Side-chain recognition between a minibinder and cytidine deaminase

Target, cytidine deaminase from the Terrabacteria group: MILSSEKHEFLIQAAKVAAESAYAPYSNYFVGAAILTESGEIFTGCNIENRVLGGSICAERTAIVKAVSEGHRKFQAIAVHCKNNEGWPCGVCRQFIAEFGLETQIIVESDNKKLVVKKISELLPEKPVGVTT

Starting minibinder, 68 residues: NIKRKFKRFIRKNLKGVSKKEIKKLWKKFEKFLKKLKKKGKKLTKEDFEKEIIKLMLKFRGGVIRINQ

Computed backbone of the complex, before any changes:
């Protein structure tokens, strides 16, 4: 399904609302995410940092965990917003998003305030050489 | 006017929002507008949309449904 540009705008605004709740005292990177289910529900999440940064939870996973915990398995899009930065997901979050489908759209606001939309499949590395699984 | 734009934004983007709910949301949005005015701040398009979404998320317990 192809989302309209107006729905992309709505989703990024929801991500911006979510970023207001971020707990990021160590990096000051305040990130919010909004994921749209196949059935039209939006779940939001924000990043939650820990002193042990490996224990931190990204905004994308927060939103996905909420949606999956309510029984959702298929998603149309996820918008990600980082205050004062482009909000492209990190590698772990990309794999987490990809687990639920390679066609999921990633929506990010560029430095010039335009939306960039890519499928999660476009953000994954090529298959590593020598991997058989 | 702003109230008309408010109702249009909700009806365009959100599923299943009744006239009664729109009235309640408008009262809360109006309080937000008064706070902006007291602080000498102008209403941007971004703040307009963000506040409506925030109010809807709060009203619906953290999950909102959009028109498809």
């Amino acid at each position: 399904m192809i989302l309209s540009s107006e729905k992309h705008e709505f989703l990024i605004q929801a991500a911006k609302v979510a970023a207001e709740s971020a707990y990021a005292p160590y990096s000051n990177y305040f990130v919010g995410a909004a994921i749209l289910t196949e059935s039209g529900e939006i779940f939001t999440g924000c990043n939650i940092e820990n002193r042990v940064l490996g224990g931190s939870i990204c905004a994308e996973r927060t939103a996905i965990v909420k949606a999956v915990s309510e029984g959702h398995r298929k998603f149309q899009a996820i918008a990600v917003h980082c205050k004062n930065n482009e909000g492209w997901p990190c590698g772990v979050c990309r794999q987490f998003i990809a687990e639920f489908g390679l066609e999921t759209q990633i929506i990010v606001e560029s430095d010039n305030k335009k939306l960039v939309v890519k499928k999660i499949s476009e953000l994954l590395p090529e298959k590593p050489v020598g991997v058989t699984t | 006017n702003i109230k008309r734009k408010f109702k249009r934004f909700i009806r365009k983007n959100l599923k299943g929002v009744s006239k009664k709910e729109i009235k309640k949301l408008w009262k809360k949005f109006e309080k937000f507008l008064k706070k902006l005015k007291k602080k000498g701040k102008k209403l941007t398009k971004e703040d307009f949309e963000k506040e409506i979404i925030k109010l809807m998320l709060k009203f619906r317990g953290g999950v909102i449904r959009i028109n498809q």

The target site combines a helical face, from Glu6 to Glu20, with a strand edge, from Gly40 to Thr44. The binder's first and third helices meet the helical face, and its short strand pairs with the edge. All structures and binding effects described here are computed, not measured. Each step alters the current lead, the best binder so far, beginning with the starting design.

Step 1. The substitutions are asparagine 13 to methionine, glutamate 46 to asparagine, isoleucine 53 to asparagine and arginine 65 to lysine. The originals touch, respectively, target Phe10, Lys16, a helical patch (Phe10, Gln13, Ala14, Val17) and Glu41. The variant is expected to bind far more weakly and is dropped. No reliable pose emerges; a polar amide facing that largely nonpolar patch is one plausible cause.

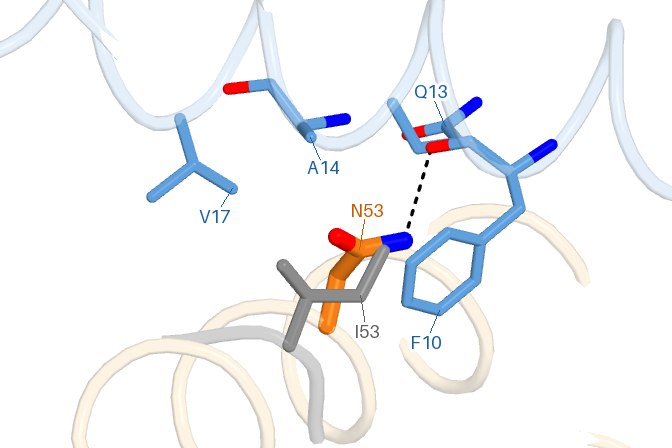
Isoleucine 53 (gray, old) to asparagine (orange, new), with target Phe10, Gln13, Ala14 and Val17 (blue). Each close-up shows one of several predicted models, with close polar atoms joined by dashes; the description keeps to bonds found in a majority of the models.

Step 2. The binder is modified through lysine 54 to arginine and asparagine 67 to glutamine. Lys54, in the third helix, touches target Val17 and pairs with Glu20, while the Asn67 backbone hydrogen-bonds to target Lys7. Predicted affinity rises, and both substitutions are kept. The new residues have the same partners, so the contacts leave the gain unexplained, although arginine's broad guanidinium may suit the carboxylate better.

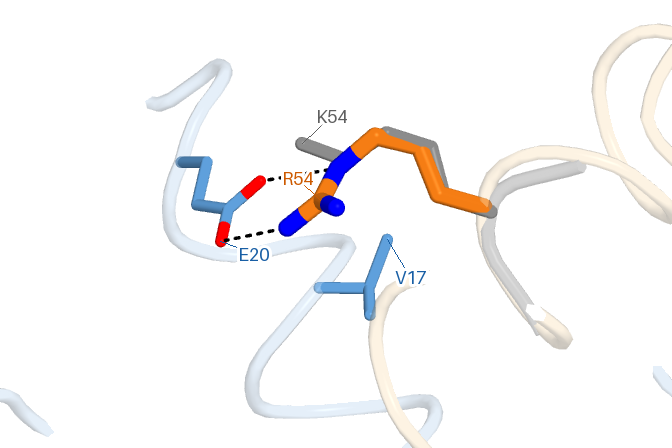
Lysine 54 to arginine, with target Val17 and Glu20.

Step 3. Arginine 54 to phenylalanine accompanies isoleucine 66 to alanine. Arg54 pairs with target Glu20, and the strand residue Ile66 sits in a pocket of target Lys7, Phe10, Leu36, Gly40 and Ile42. The pair pushes predicted binding sharply downward and is discarded. Phe54 loses the salt bridge, and Ala66 retains only target Ile42 and a backbone bond to Gly40. Lost charge and an emptied pocket may both contribute.

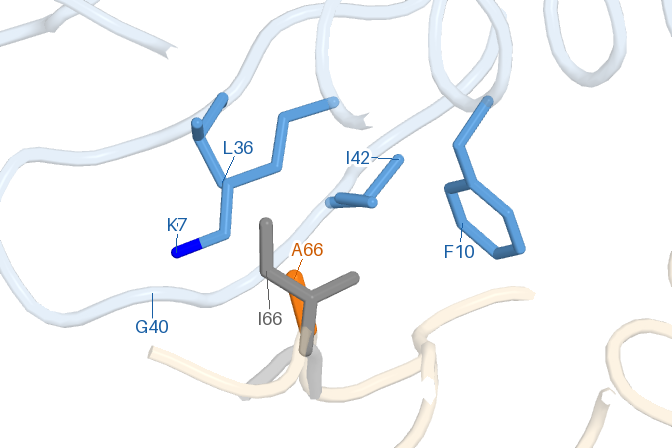
Isoleucine 66 to alanine, with target Lys7, Phe10, Leu36 and Ile42.

Step 4. In the third helix, isoleucine 53 to leucine and leucine 57 to serine alter residues resting on the target's helical patch and Thr44. Modelled binding strength shrinks greatly, and the current lead stands. Leu53 misses target Val17, Ser57 has no lasting partner, and binder Ile64 leaves target Phe10, suggesting generally looser packing.

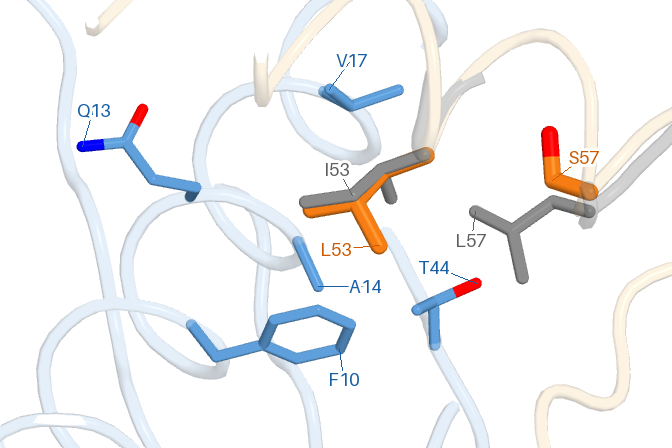
Isoleucine 53 to leucine and leucine 57 to serine, with target Phe10, Val17 and Thr44.

Step 5. Arginine 54 to phenylalanine returns with leucine 57 to tyrosine, valine 63 to methionine and isoleucine 66 to methionine. The originals meet target Val17 and Glu20, Thr44, Glu41 and Phe43, and the pocket. Engineered into the current lead, the set greatly loosens predicted binding and is dropped. Tyr57 hydrogen-bonds to target Thr44 and Met66 reaches target Leu11, but these additions apparently cannot offset the lost salt bridge or altered fit.

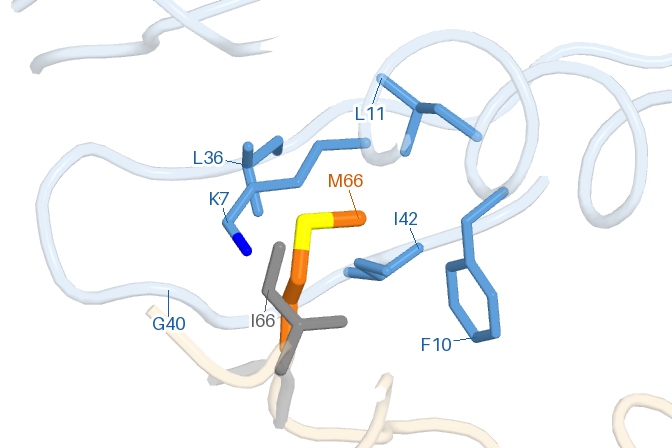
Isoleucine 66 to methionine, with target Phe10, Leu11, Leu36 and Ile42.

Step 6. This step combines glutamate 46 to aspartate, isoleucine 53 to histidine, arginine 54 to tryptophan and glutamine 68 to threonine. The first three line the target helix, while Gln68 meets target residues 38 to 40. Following these substitutions, the binder is predicted to bind far more weakly, and none is kept. Its placement becomes uncertain, perhaps because the new rings fit the helix poorly.

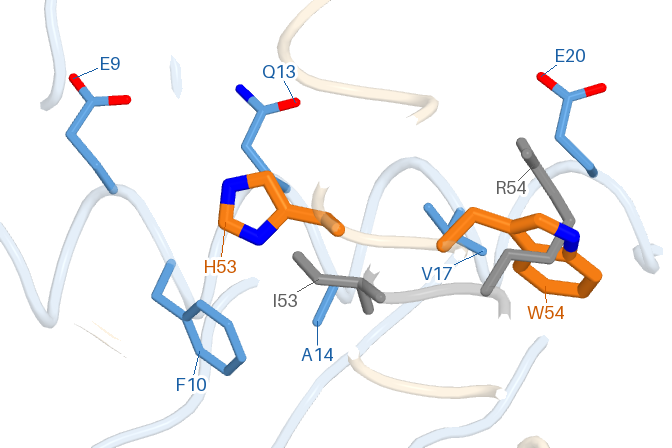
Isoleucine 53 to histidine and arginine 54 to tryptophan, with target Phe10, Val17 and Glu20.

Step 7. Lysine 12 to arginine is paired with lysine 50 to glutamine. Lys12, in the first helix, forms a salt bridge with target Glu6, and Lys50 lies against target Gln13 and Val17. The variant is expected to bind more strongly and becomes the current lead. Arg12 adds packing to its salt bridge, and binder Gln50 and Glu46 both hydrogen-bond to target Gln13. Either improvement could underlie the gain.

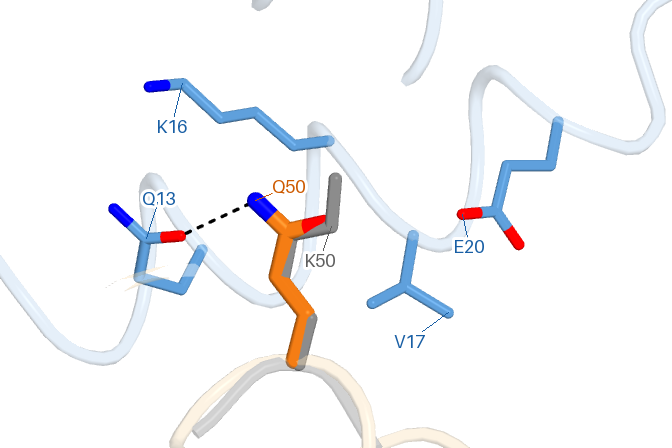
Lysine 50 to glutamine, with target Gln13 and Val17.

Step 8. The binder is modified through glutamate 46 to histidine, arginine 54 to lysine, isoleucine 66 to tryptophan and glutamine 68 to lysine. The old partners include target Lys16, Glu20, the pocket and Gly40, respectively. Computed affinity falls steeply, and the set is discarded. No dependable pose is available to explain this, though tryptophan may be too large for the pocket.

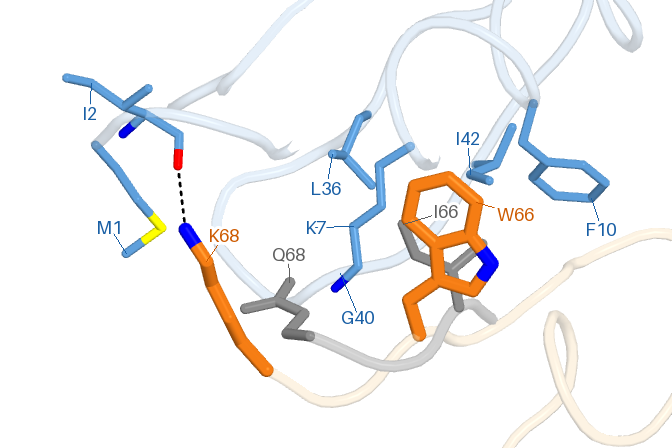
Isoleucine 66 to tryptophan and glutamine 68 to lysine, with target Lys7, Phe10, Leu36 and Gly40.

Step 9. The substitutions are leucine 14 to phenylalanine, glycine 16 to lysine, glutamate 46 to lysine and arginine 60 to lysine. Leu14 touches target Phe10, Glu46 engages target Gln13 and Lys16, and the others lack steady partners. Together they push predicted binding far downward and are dropped. Lys46 now faces target Lys16 with like charge, and binder Ile53 loses target Gln13 and Val17. Repulsion plausibly unsettles the third helix.

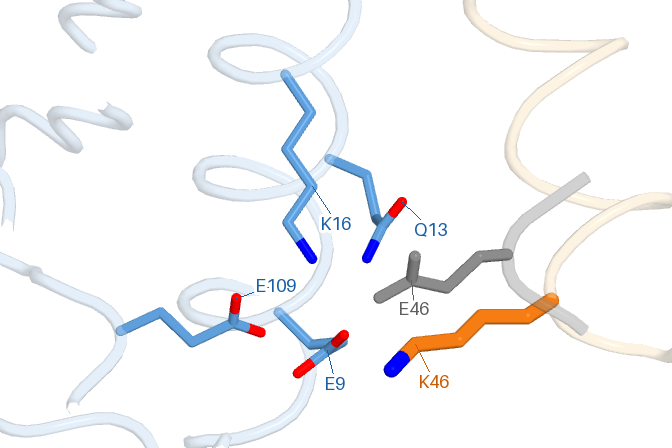
Glutamate 46 to lysine, with target Gln13, Lys16 and Glu109.

Step 10. Arginine 12 to isoleucine accompanies isoleucine 64 to alanine. Arg12 pairs with target Glu6, and Ile64, on the strand, covers target Phe10 and Ile42. Modelled binding strength shrinks greatly, so neither is kept. Ile12 only grazes target Lys7, and Ala64 keeps just its backbone bond to target Ile42. The missing salt bridge and nonpolar cover probably both matter.

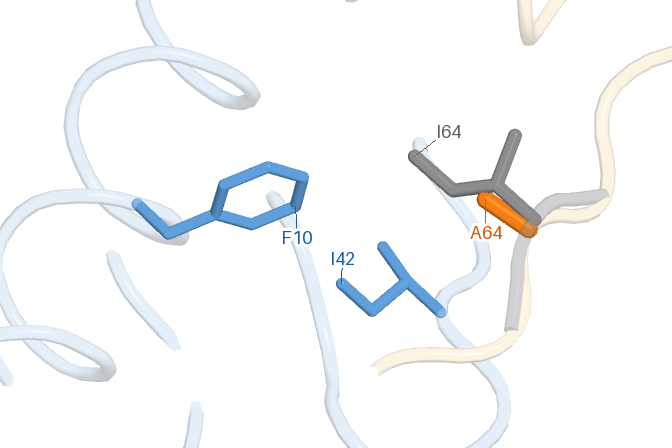
Isoleucine 64 to alanine, with target Phe10 and Ile42.

Step 11. This step brings asparagine 13 to histidine, lysine 24 to isoleucine, leucine 36 to methionine and arginine 65 to lysine. Asn13 touches target Phe10 and Arg65 target Glu41; the other two, in the binder's second helix, make no steady contact. Built into the current lead, the set tightens predicted binding and is carried forward. His13 adds packing and a hydrogen bond to target Glu6, a likely contributor, though it is not tested alone.

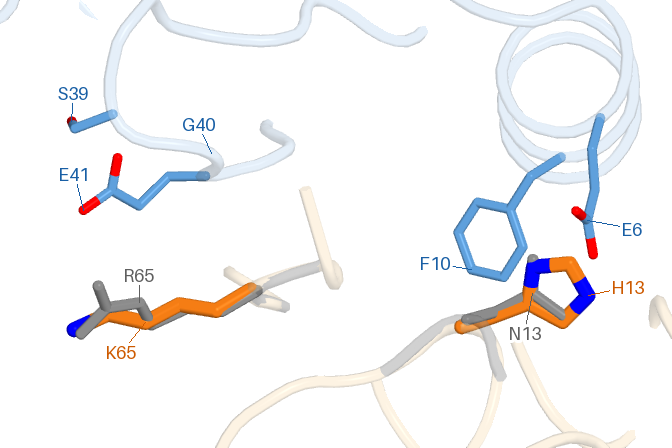
Asparagine 13 to histidine and arginine 65 to lysine, with target Glu6, Phe10 and Glu41.

Step 12. Arginine 12 to glutamate comes with histidine 13 to threonine, glutamate 49 to aspartate and valine 63 to methionine. The first two hold target Glu6, Glu49 brushes target Gln13, and Val63 rests on target Glu41 and Phe43. Following these substitutions, the binder is predicted to bind more weakly, and the current lead stands. Both positions 12 and 13 release target Glu6, which presumably disfavors a neighboring acid, and binder Ile64 loses its packing.

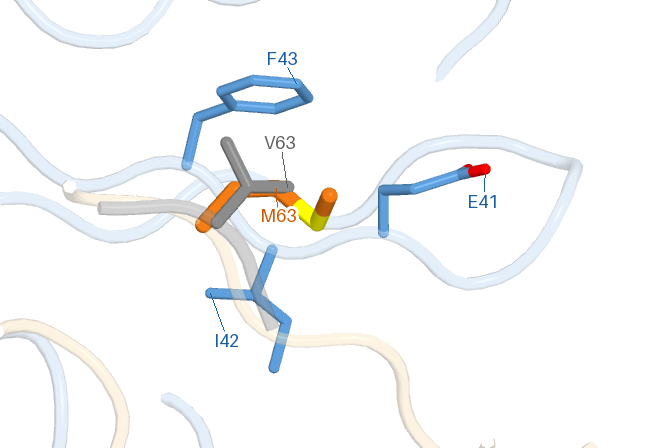
Valine 63 to methionine, with target Glu41, Ile42 and Phe43.

Step 13. Glutamate 46 to alanine is paired with leucine 57 to valine. Glu46 engages target Gln13 and Lys16, close to the like charge of Glu109, and Leu57 touches target Thr44. The variant is expected to bind far more weakly and is dropped. Ala46 has no steady partner, while Val57 shifts to target Val17. A new backbone bond from binder Gly62 to target Thr44 apparently fails to compensate.

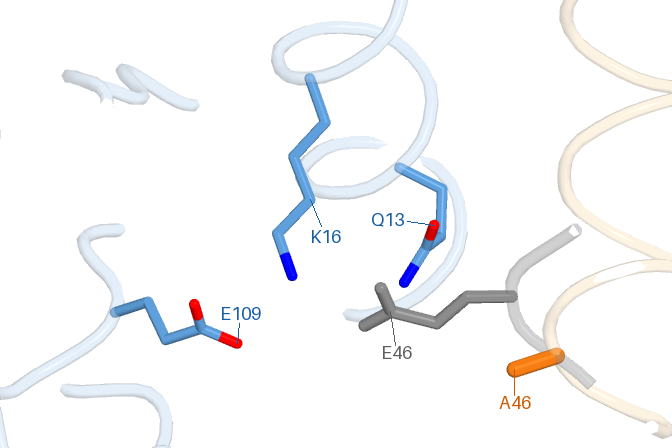
Glutamate 46 to alanine, with target Gln13, Lys16 and Glu109.

Step 14. The binder is modified through phenylalanine 9 to aspartate, glutamate 49 to aspartate, arginine 54 to serine and isoleucine 66 to threonine. The old partners include target Phe10, Gln13 (marginally), Glu20 and the pocket. Computed affinity falls steeply, and none is kept. Target Phe10 loses contact with binder positions 9, 14 and 66, and Ser54 makes no salt bridge. Small polar residues seem poor replacements on these surfaces.

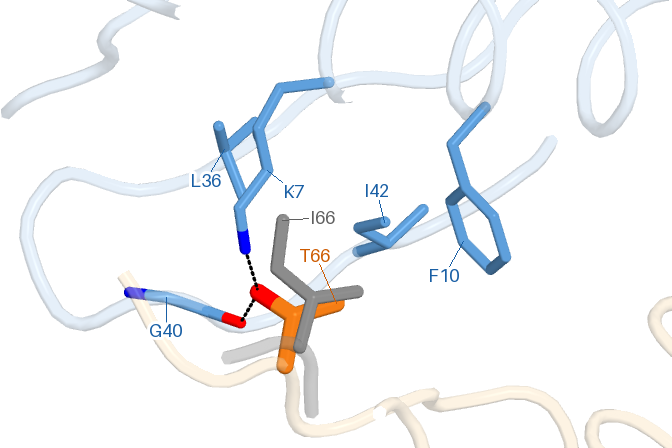
Isoleucine 66 to threonine, with target Phe10, Leu36, Gly40 and Ile42.

Step 15. On the strand, lysine 65 to histidine and isoleucine 66 to leucine alter the residues meeting target Glu41 and the pocket. The pair pushes predicted binding downward and is discarded. The partners are unchanged and do not explain the decline; isoleucine's beta-branched shape may simply suit a strand better.

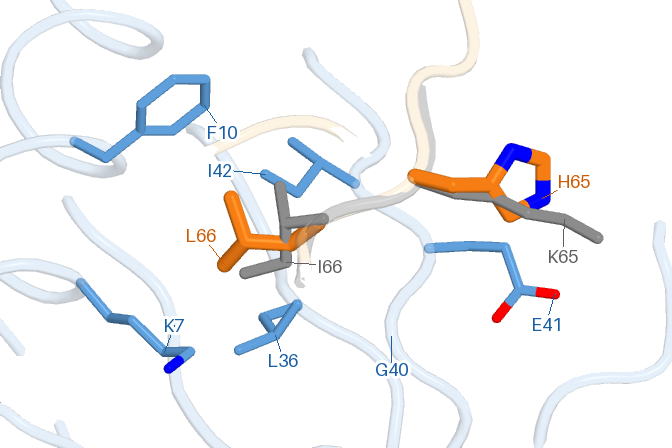
Isoleucine 66 to leucine and lysine 65 to histidine, with target Phe10, Leu36, Glu41 and Ile42.

Step 16. The substitutions are leucine 14 to isoleucine, glutamate 46 to tryptophan, isoleucine 53 to glutamine and lysine 65 to tyrosine. The originals touch target Phe10, Gln13 and Lys16, the helical patch, and Glu41. Modelled binding strength shrinks greatly, and the set is dropped. As with the other polar replacements of binder Ile53, no reliable pose emerges, though each of those variants also changes Glu46.

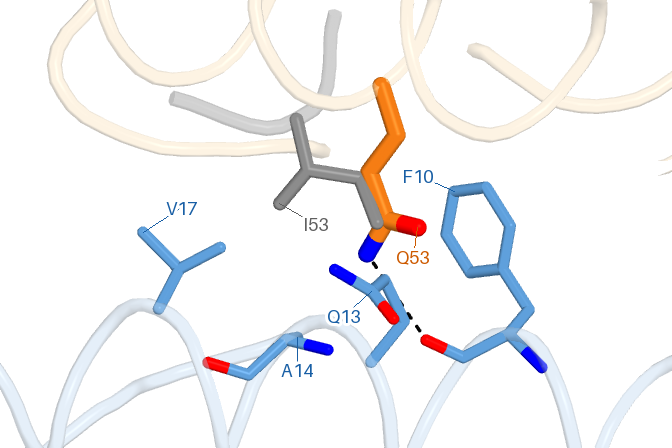
Isoleucine 53 to glutamine, with target Phe10, Gln13, Ala14 and Val17.

Step 17. Arginine 12 to tyrosine accompanies glycine 62 to arginine. Arg12 pairs with target Glu6, and Gly62, in a loop, skims target Ile42, Phe43 and Thr44. Engineered into the current lead, the pair greatly loosens predicted binding and is not kept. Tyr12 still touches target Glu6, but the salt bridge and the hydrogen bond from binder His13 disappear. The loop may also need glycine's backbone freedom.

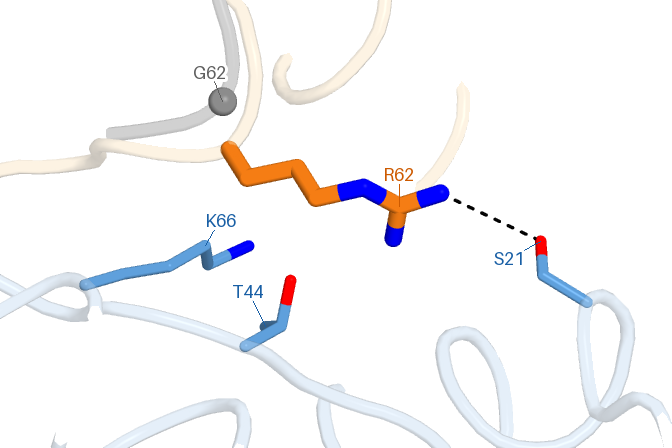
Glycine 62 to arginine, with target Ser21, Thr44 and Lys66.

The best design is that of step 11, predicted to bind far more strongly than the start, with a confidently modelled interface. It carries the new residues Arg12, His13, Ile24, Met36, Gln50, Arg54, Lys65 and Gln67.

Final sequence: NIKRKFKRFIRRHLKGVSKKEIKILWKKFEKFLKKMKKKGKKLTKEDFEQEIIRLMLKFRGGVIKIQQ

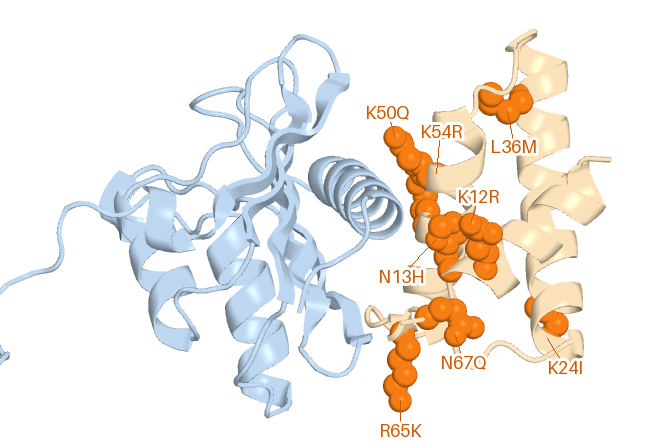
The final complex, with the target pale blue, the binder pale orange and the side chains that differ from the start as orange spheres.

Because substitutions come in groups, the preferences of single positions are inferences. The predictions favor a nonpolar core around target Phe10: binder Phe9 and Leu14 beside the ring, Ile53 on the helical patch, and Ile64 and Ile66 on a strand bonded to the backbone of target Ile42 and Gly40. Binder Leu57 and Val63 extend this cover along the target strand.

Around that core they favor matched polar partners: binder Arg12 and His13 for target Glu6, Glu46 for target Lys16 and Gln13, Gln50 for target Gln13, and Arg54 for target Glu20. They disfavor removing or reversing the binder's charges at these sites, making the core polar, shrinking or enlarging its isoleucines, and possibly replacing Gly62. Even variants that exchange a core isoleucine for leucine fare worse, so shape appears to matter alongside hydrophobicity.